Student: What surface of Sedlin, from Ostreococcus tauri, does this nanobody cover?

The target sequence, possibly just one domain, is: MGARPTFVAVANRENTLKFMRRSGSSVVEDDGATLRRAHAALDAIDAAVARGCGSGGASTTRYLGECHKTHETTTLGYANATGTKIALEYEGDVRVEDAVETFDAIAEAYARAASGAFADVGERIDSDALRRAVDALLAS

The starting nanobody is: EVQLVESGGGLVQAGESLRLSCAASGSIYGIIKMGWYRQPPGKQREGVAAITDDGTIHYAESVKGRFAISKANAKNTVYLQMNSLRPEDTAVYYCKVDELLGGYWGQGTQVTVSS

Co-folded model of the target and the binder:
């Protein structure tokens, strides 16, 4: 059983936000403040990539570790080869290992939305189950 | 939440061109892929063309070289330029928008190509 994030942001390579969610909310509340928080997290991811969180010249590690930390929160970052970026903020301390399944679930949802030319002609991609799984990962 | 407004369908003769438009509103931060599908009379809906947010484009083989998909990011609008139309292209054409948790469909626009 892993820790539960309190904030999620997902973006593409150009830092265009594709998803934001705060724990306990089904919609983005106060777009201005939440948007600033999301972009700060993405800047931290970009800074982590620039510092060589793939040190040794290989992009073999998608999980970037702590990109930002306060006395109350820890933000973990993710960036993959296709340019998907994910920030997860947790209350208190968290280990990267405890966030891997959450990162993977979100990255898979993004890849499904972006993959294949013509997936789901039969209406399979509209997945309330996937949305509920993402929400369950965010629930406290 | 995304709302889709399609336009540009109609009746044309074989060999002519049409341009379809689909404007998406209400979800500026959520769109990952936009595309066009069609449902010919008596057949299942099939994919025609799609463009992802990174610019990657896919076409059905039956339309390659004749159809061109493009988007205007500032307007959240996707276009389908349909050239050298054939009677086999007759269908209801649907716009689809994909976001992280699912997709949205337009109401469809009829394209009829007479010989």
């Amino acid at each position: 059983m892993g820790a539960r994030p309190t904030f999620v942001a997902v973006a593409n390579r150009e830092n265009t936000l594709k998803f934001m969610r705060r724990s306990g909310s089904s919609v983005v509340e106060d777009d201005g403040a939440t948007l600033r928080r999301a972009h700060a997290a993405l800047d931290a991811i970009d800074a982590a990539v620039a510092r060589g969180c793939g040190s040794g010249g290989a992009s073999t590690t998608r999980y970037l570790g702590e990109c930002h930390k306060t006395h109350e929160t820890t933000t973990l970052g993710y960036a993959n080869a296709t340019g998907t970026k994910i920030a997860l903020e947790y209350e208190g301390d968290v280990r990267v290992e405890d966030a891997v399944e959450t990162f993977d679930a979100i990255a898979e949802a993004y890849a499904r939305a972006a993959s294949g030319a013509f997936a789901d002609v039969g209406e399979r991609i509209d997945s309330d189950a996937l949305r509920r799984a993402v929400d369950a990962l965010l629930a406290s | 939440e995304v709302q889709l407004v399609e336009s540009g369908g109609g009746l044309v003769q074989a060999g002519e061109s049409l341009r379809l438009s689909c404007a998406a509103s209400g979800s500026i931060y959520g769109i990952i892929k936009m595309g066009w599908y069609r449902q010919p009379p008596g057949k299942q809906r099939e994919g025609v063309a799609a463009i992802t947010d990174d610019g990657t484009i896919h076409y059905a083989e039956s339309v390659k070289g004749r159809f061109a998909i493009s988007k205007a990011n500032a307007k959240n609008t996707v276009y389908l330029q349909m050239n050298s139309l054939r009677p086999e292209d007759t269908a209801v054409y649907y716009c689809k928008v994909d976001e992280l948790l699912g997709g949205y469909w337009g109401q469809g626009t009829q394209v009829t190509v007479s010989s």

Tutor: It covers a largely hydrophobic patch: the target's strand at K18 and F19, its helix from A109 to A114, the following loop around F118, and V134 on another helix. Numbering is sequential along each chain, not an antibody scheme. Every structure and outcome here is computed, not measured.

Student: Up, down or flat: what do I32→A, T52→I and L101→Y together do to binding?

Tutor: Sharply down, by prediction. The binder's I32 sits against the target's K18, Y110, A113 and A114, its T52 grazes A114, and its L101 meets F19 and V134. The variant has no reliable pose, and no single mutation can be blamed.

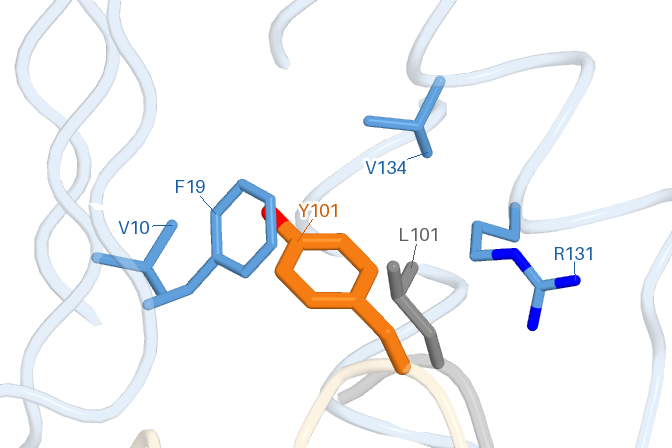
L101→Y beside the target's F19 and V134, with the old side chain gray, the new one orange and target residues blue. In every panel, a dashed line is a polar contact in that particular model; only those that persist from model to model count as bonds in the text.

Student: Can I order G30→R, A50→T and G102→I without worrying about losing binding?

Tutor: No, predicted binding drops steeply. G30 brushes the target's L17 and K18, A50 rests on its F118, and G102 has no steady partner. With no dependable complex, the cause stays unclear.

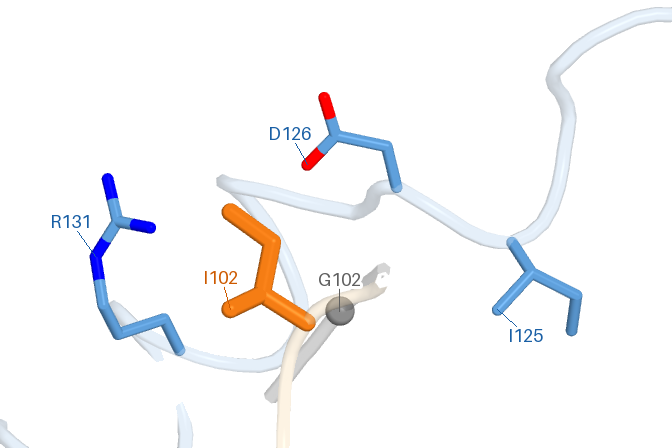
G102→I with the target's I125, D126 and R131.

Student: Will the target be bound less tightly after L100→Y?

Tutor: Yes, far less tightly in the prediction. This CDR3 leucine nestles against the target's F19, A109 and Y110, while the tyrosine variant finds no convincing placement. The ring may be too bulky.

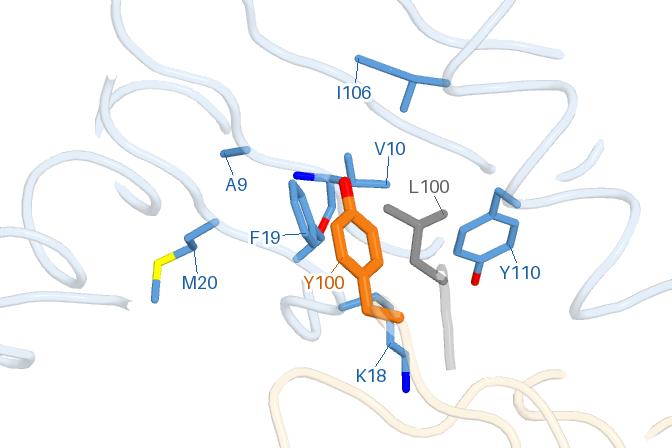
L100→Y with the target's F19, I106 and Y110.

Student: How would binding shift with L100→R?

Tutor: It is predicted to weaken greatly, leaving the pose uncertain. Arginine would bring length and charge into that same hydrophobic spot, so both replacements suggest a need for something compact and nonpolar.

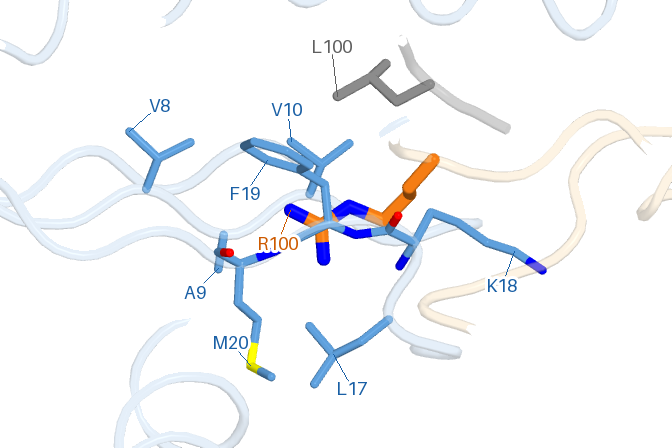
L100→R with the target's V10, K18 and F19.

Student: Would you expect I32→L to help the binder engage?

Tutor: No, I expect it to hinder engagement badly. No trustworthy pose replaces this CDR1 residue's fit against the target's K18, Y110, A113 and A114. Leucine is the same size but branches farther out, so shape probably matters.

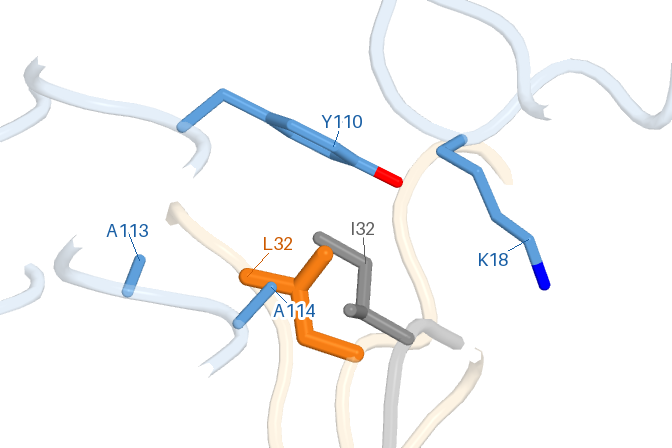
I32→L with the target's K18, Y110, A113 and A114.

Student: Is D53→N up, down or flat?

Tutor: Far down, as modelled. In CDR2, D53 forms a salt bridge with the target's K18 and a hydrogen bond to its Y110. Asparagine keeps the size but yields no credible complex, suggesting that the charge counts.

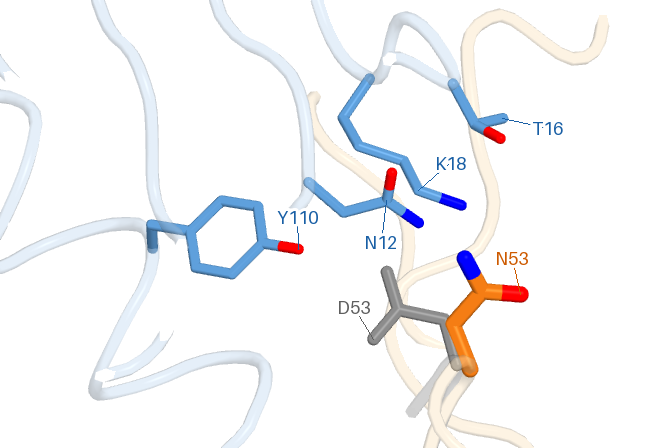
D53→N with the target's N12, K18 and Y110.

Student: Can I safely order L101→K?

Tutor: No, expect a large loss of binding. The CDR3 leucine lies against the target's F19 and V134, poor company for a charged group. That may be why the variant cannot be placed reliably.

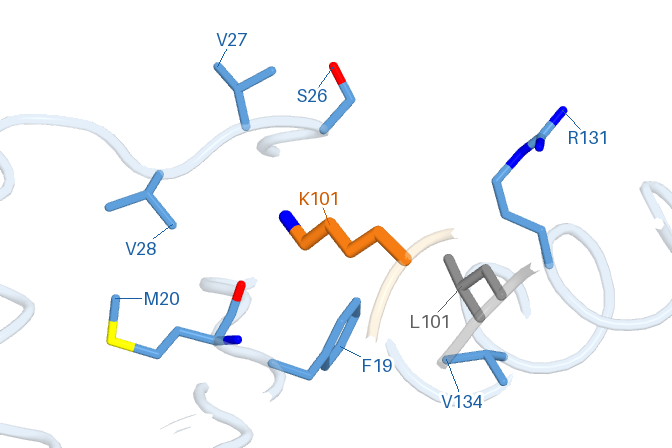
L101→K with the target's F19, R131 and V134.

Student: Will A50→H loosen the binder's hold?

Tutor: No, it is predicted to tighten it. Histidine keeps alanine's contact with the target's F118, and also lies against G116 and hydrogen-bonds to its backbone. The binder's K33 gains a bond to the target's A113 backbone, while its Y37 loses contact with V121. The added polar contacts plausibly help, and H50 enters the working design.

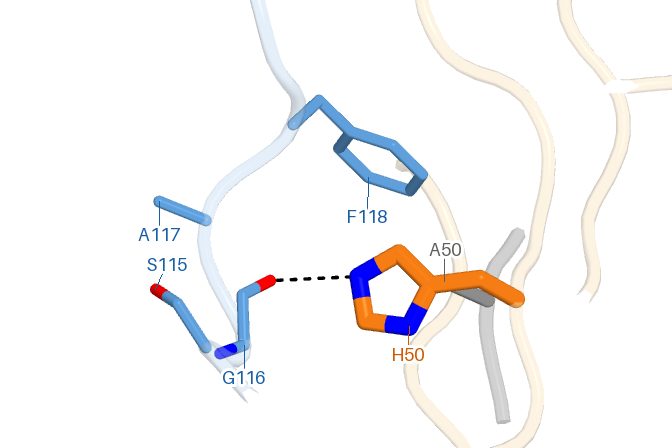
A50→H with the target's S115, G116, A117 and F118.

Student: How would binding shift with I31→W, I32→L and G102→R?

Tutor: It would likely weaken severely. I31 makes a backbone hydrogen bond to the target's K18, I32 leans on its helix, and G102 has no lasting contact. No clear pose emerges. I32→L was damaging alone, so this says little about the other two.

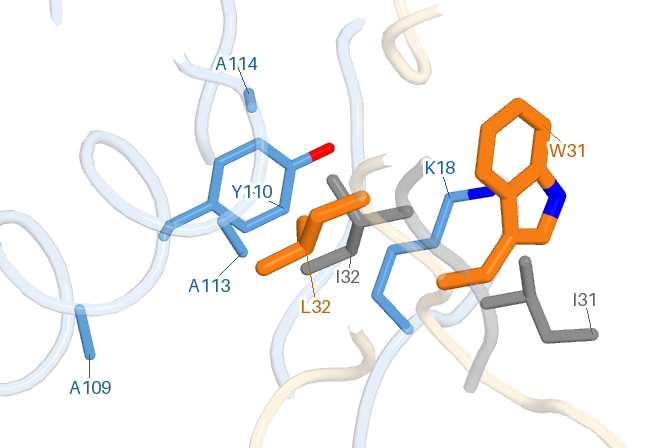
I31→W and I32→L with the target's K18, Y110 and A113.

Student: Should G30→N, K33→R and L101→V help?

Tutor: No, predicted engagement suffers heavily. G30 only skims the target's strand, but K33 bonds to the backbone of its A113 and S115, and L101 now touches its F19, L130 and V134. The new arrangement is unresolved, and the effects cannot be separated.

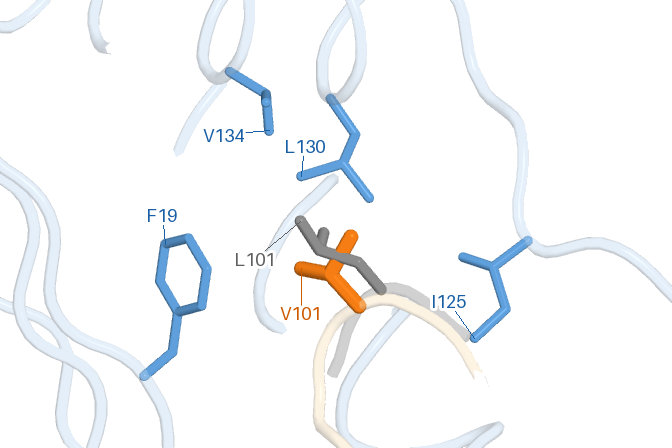
L101→V with the target's F19, L130 and V134.

Student: Up, down or flat for L101→T?

Tutor: Well down in the prediction, with no believable pose. Threonine is shorter and more polar, and probably cannot cover the target's F19, L130 and V134 as leucine does.

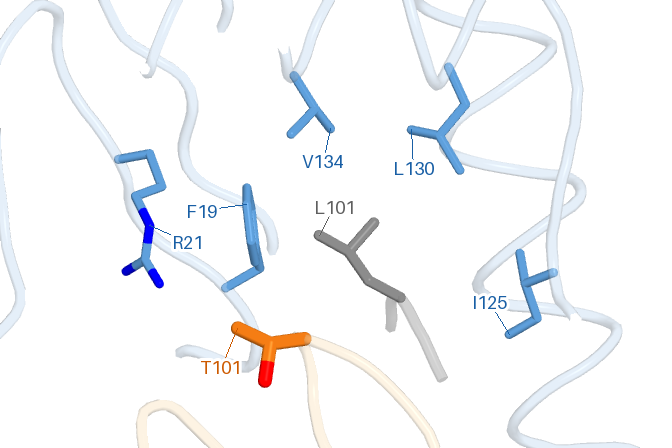
L101→T with the target's F19, I125, L130 and V134.

Student: Can I order Y29→F, Y59→K and E99→F without losing binding?

Tutor: Yes, predicted binding improves. In the working design, Y29 only grazes the target's L17 through M20, whereas phenylalanine settles against L17, F19, M20 and V28. Before and after, binder position 59 just brushes the target's F118, and position 99 its A113. Shedding a hydroxyl may suit that greasy patch, but no mutation is isolated. All three join the working design.

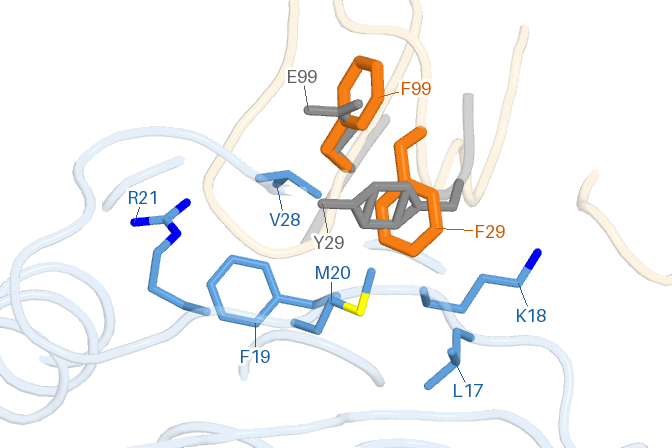
Y29→F and E99→F with the target's L17, F19, M20 and V28.

Student: Will the target be bound less tightly after G102→Y?

Tutor: Yes, much less tightly, as computed. Glycine lightly touches the target's I125. Tyrosine finds no stable partner, and the binder adopts a different pose. Perhaps CDR3 needs glycine's small size or flexibility here.

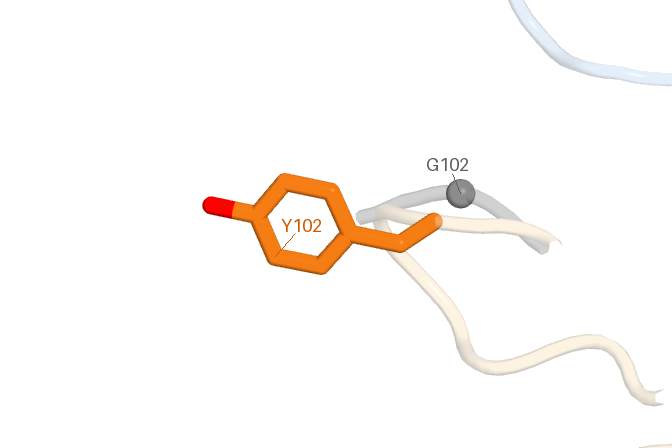
G102→Y, with no target residue close enough to be drawn.

Student: How would binding respond to D98→G?

Tutor: It would likely weaken greatly. D98 hardly reaches the target's A113, and glycine makes no steady contact. Yet the pose shifts: the binder's F29 leaves the target's V28, and its K33 and Y37 lose bonds to the backbone of A113 and A119, respectively. D98 may help hold CDR3 in shape.

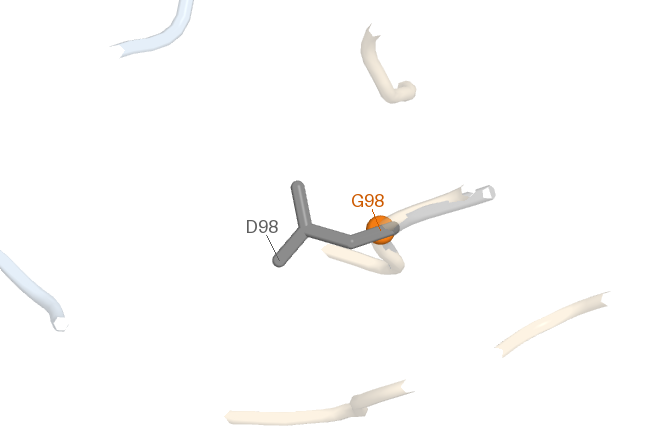
D98→G, with no target residue near enough to be shown.

Student: Would you expect G30→E, H50→A and G103→F to help?

Tutor: No, they should hinder binding severely. H50 bonds to the target's G116 and rests on F118, G30 skims its strand, and G103 has no regular contact. The variant lacks a reliable placement, so the contacts cannot single out a cause.

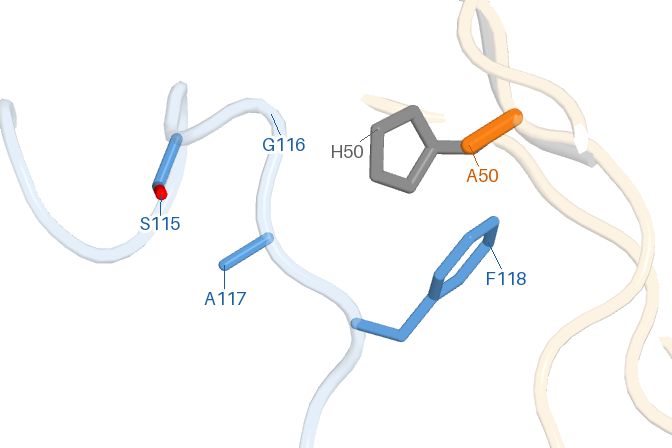
H50→A with the target's G116, A117 and F118.

Student: Up, down or flat for D53→P, D98→P and L101→N?

Tutor: Steeply down, by prediction, with no dependable complex. This removes the salt bridge to the target's K18, the leucine against its F19, L130 and V134, and the aspartate near its A113. Each position has already been sensitive alone, so any could contribute.

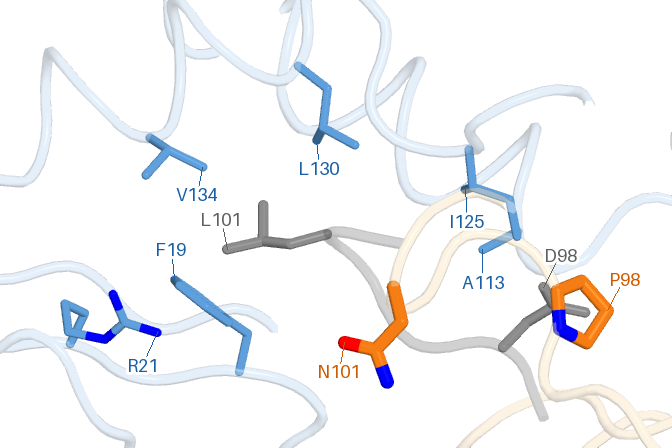
D98→P and L101→N with the target's F19, A113 and V134.

Student: Can I order H50→A alone without losing binding?

Tutor: Yes, predicted binding holds about steady. Alanine keeps the target's F118 but gives up G116, while the binder's F29 loses the target's V28 and its Y37 loses the A119 bond. The contacts do not explain why this costs so little. Histidine's benefit seems to depend on the surrounding sequence, and the earlier triple's loss probably involves G30→E or G103→F. The working design keeps H50.

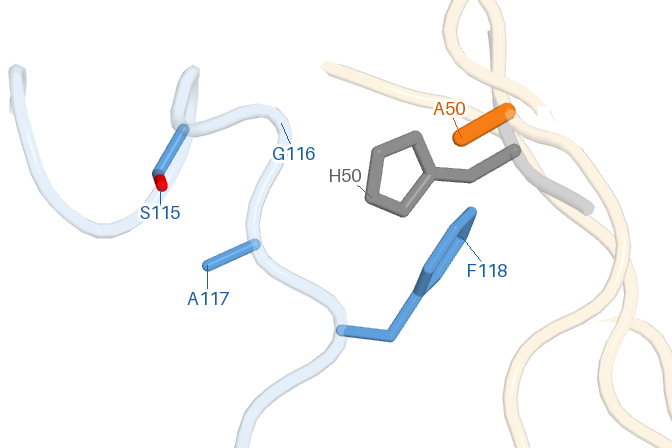
H50→A with the target's S115, G116 and F118.

Student: Which design is best overall?

Tutor: The one carrying Y29→F, A50→H, Y59→K and E99→F. It is predicted to bind far better than the start, with a confidently modelled interface.

Its sequence is: EVQLVESGGGLVQAGESLRLSCAASGSIFGIIKMGWYRQPPGKQREGVAHITDDGTIHKAESVKGRFAISKANAKNTVYLQMNSLRPEDTAVYYCKVDFLLGGYWGQGTQVTVSS

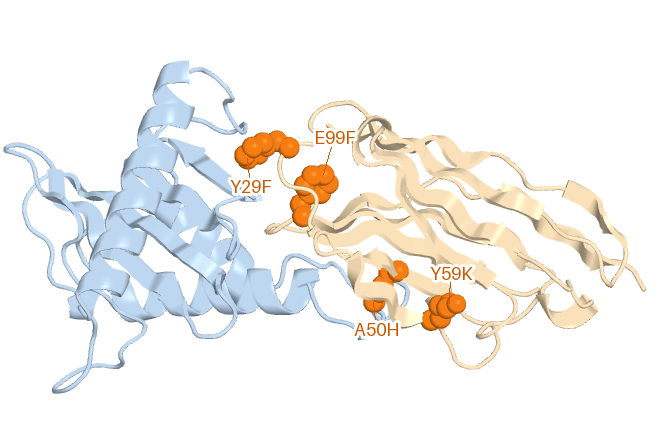
The whole final complex, with the target pale blue, the binder pale orange and side chains that differ from the start as orange spheres.

Student: So what does this target want from a binder?

Tutor: The predictions favor closely fitted hydrophobic side chains: isoleucine at binder position 32 against the target's Y110, A113 and A114, leucine at 100 against F19, A109 and Y110, and leucine at 101 against F19, L130 and V134. They also favor a negative charge at 53, facing the target's K18.

Around these, the binder's I31, K33, Y37 and H50 hydrogen-bond to target backbone, though H50 appears dispensable in the final design. Phenylalanine at 29 covers the target's L17, F19, M20 and V28, but its benefit is seen only alongside K59 and F99.

The predictions argue against bulk or charge at 100, polar side chains at 101, altered branching at 32 and neutralizing 53. They also favor keeping D98 and G102, where even slight contact with the target does not mean freedom to mutate.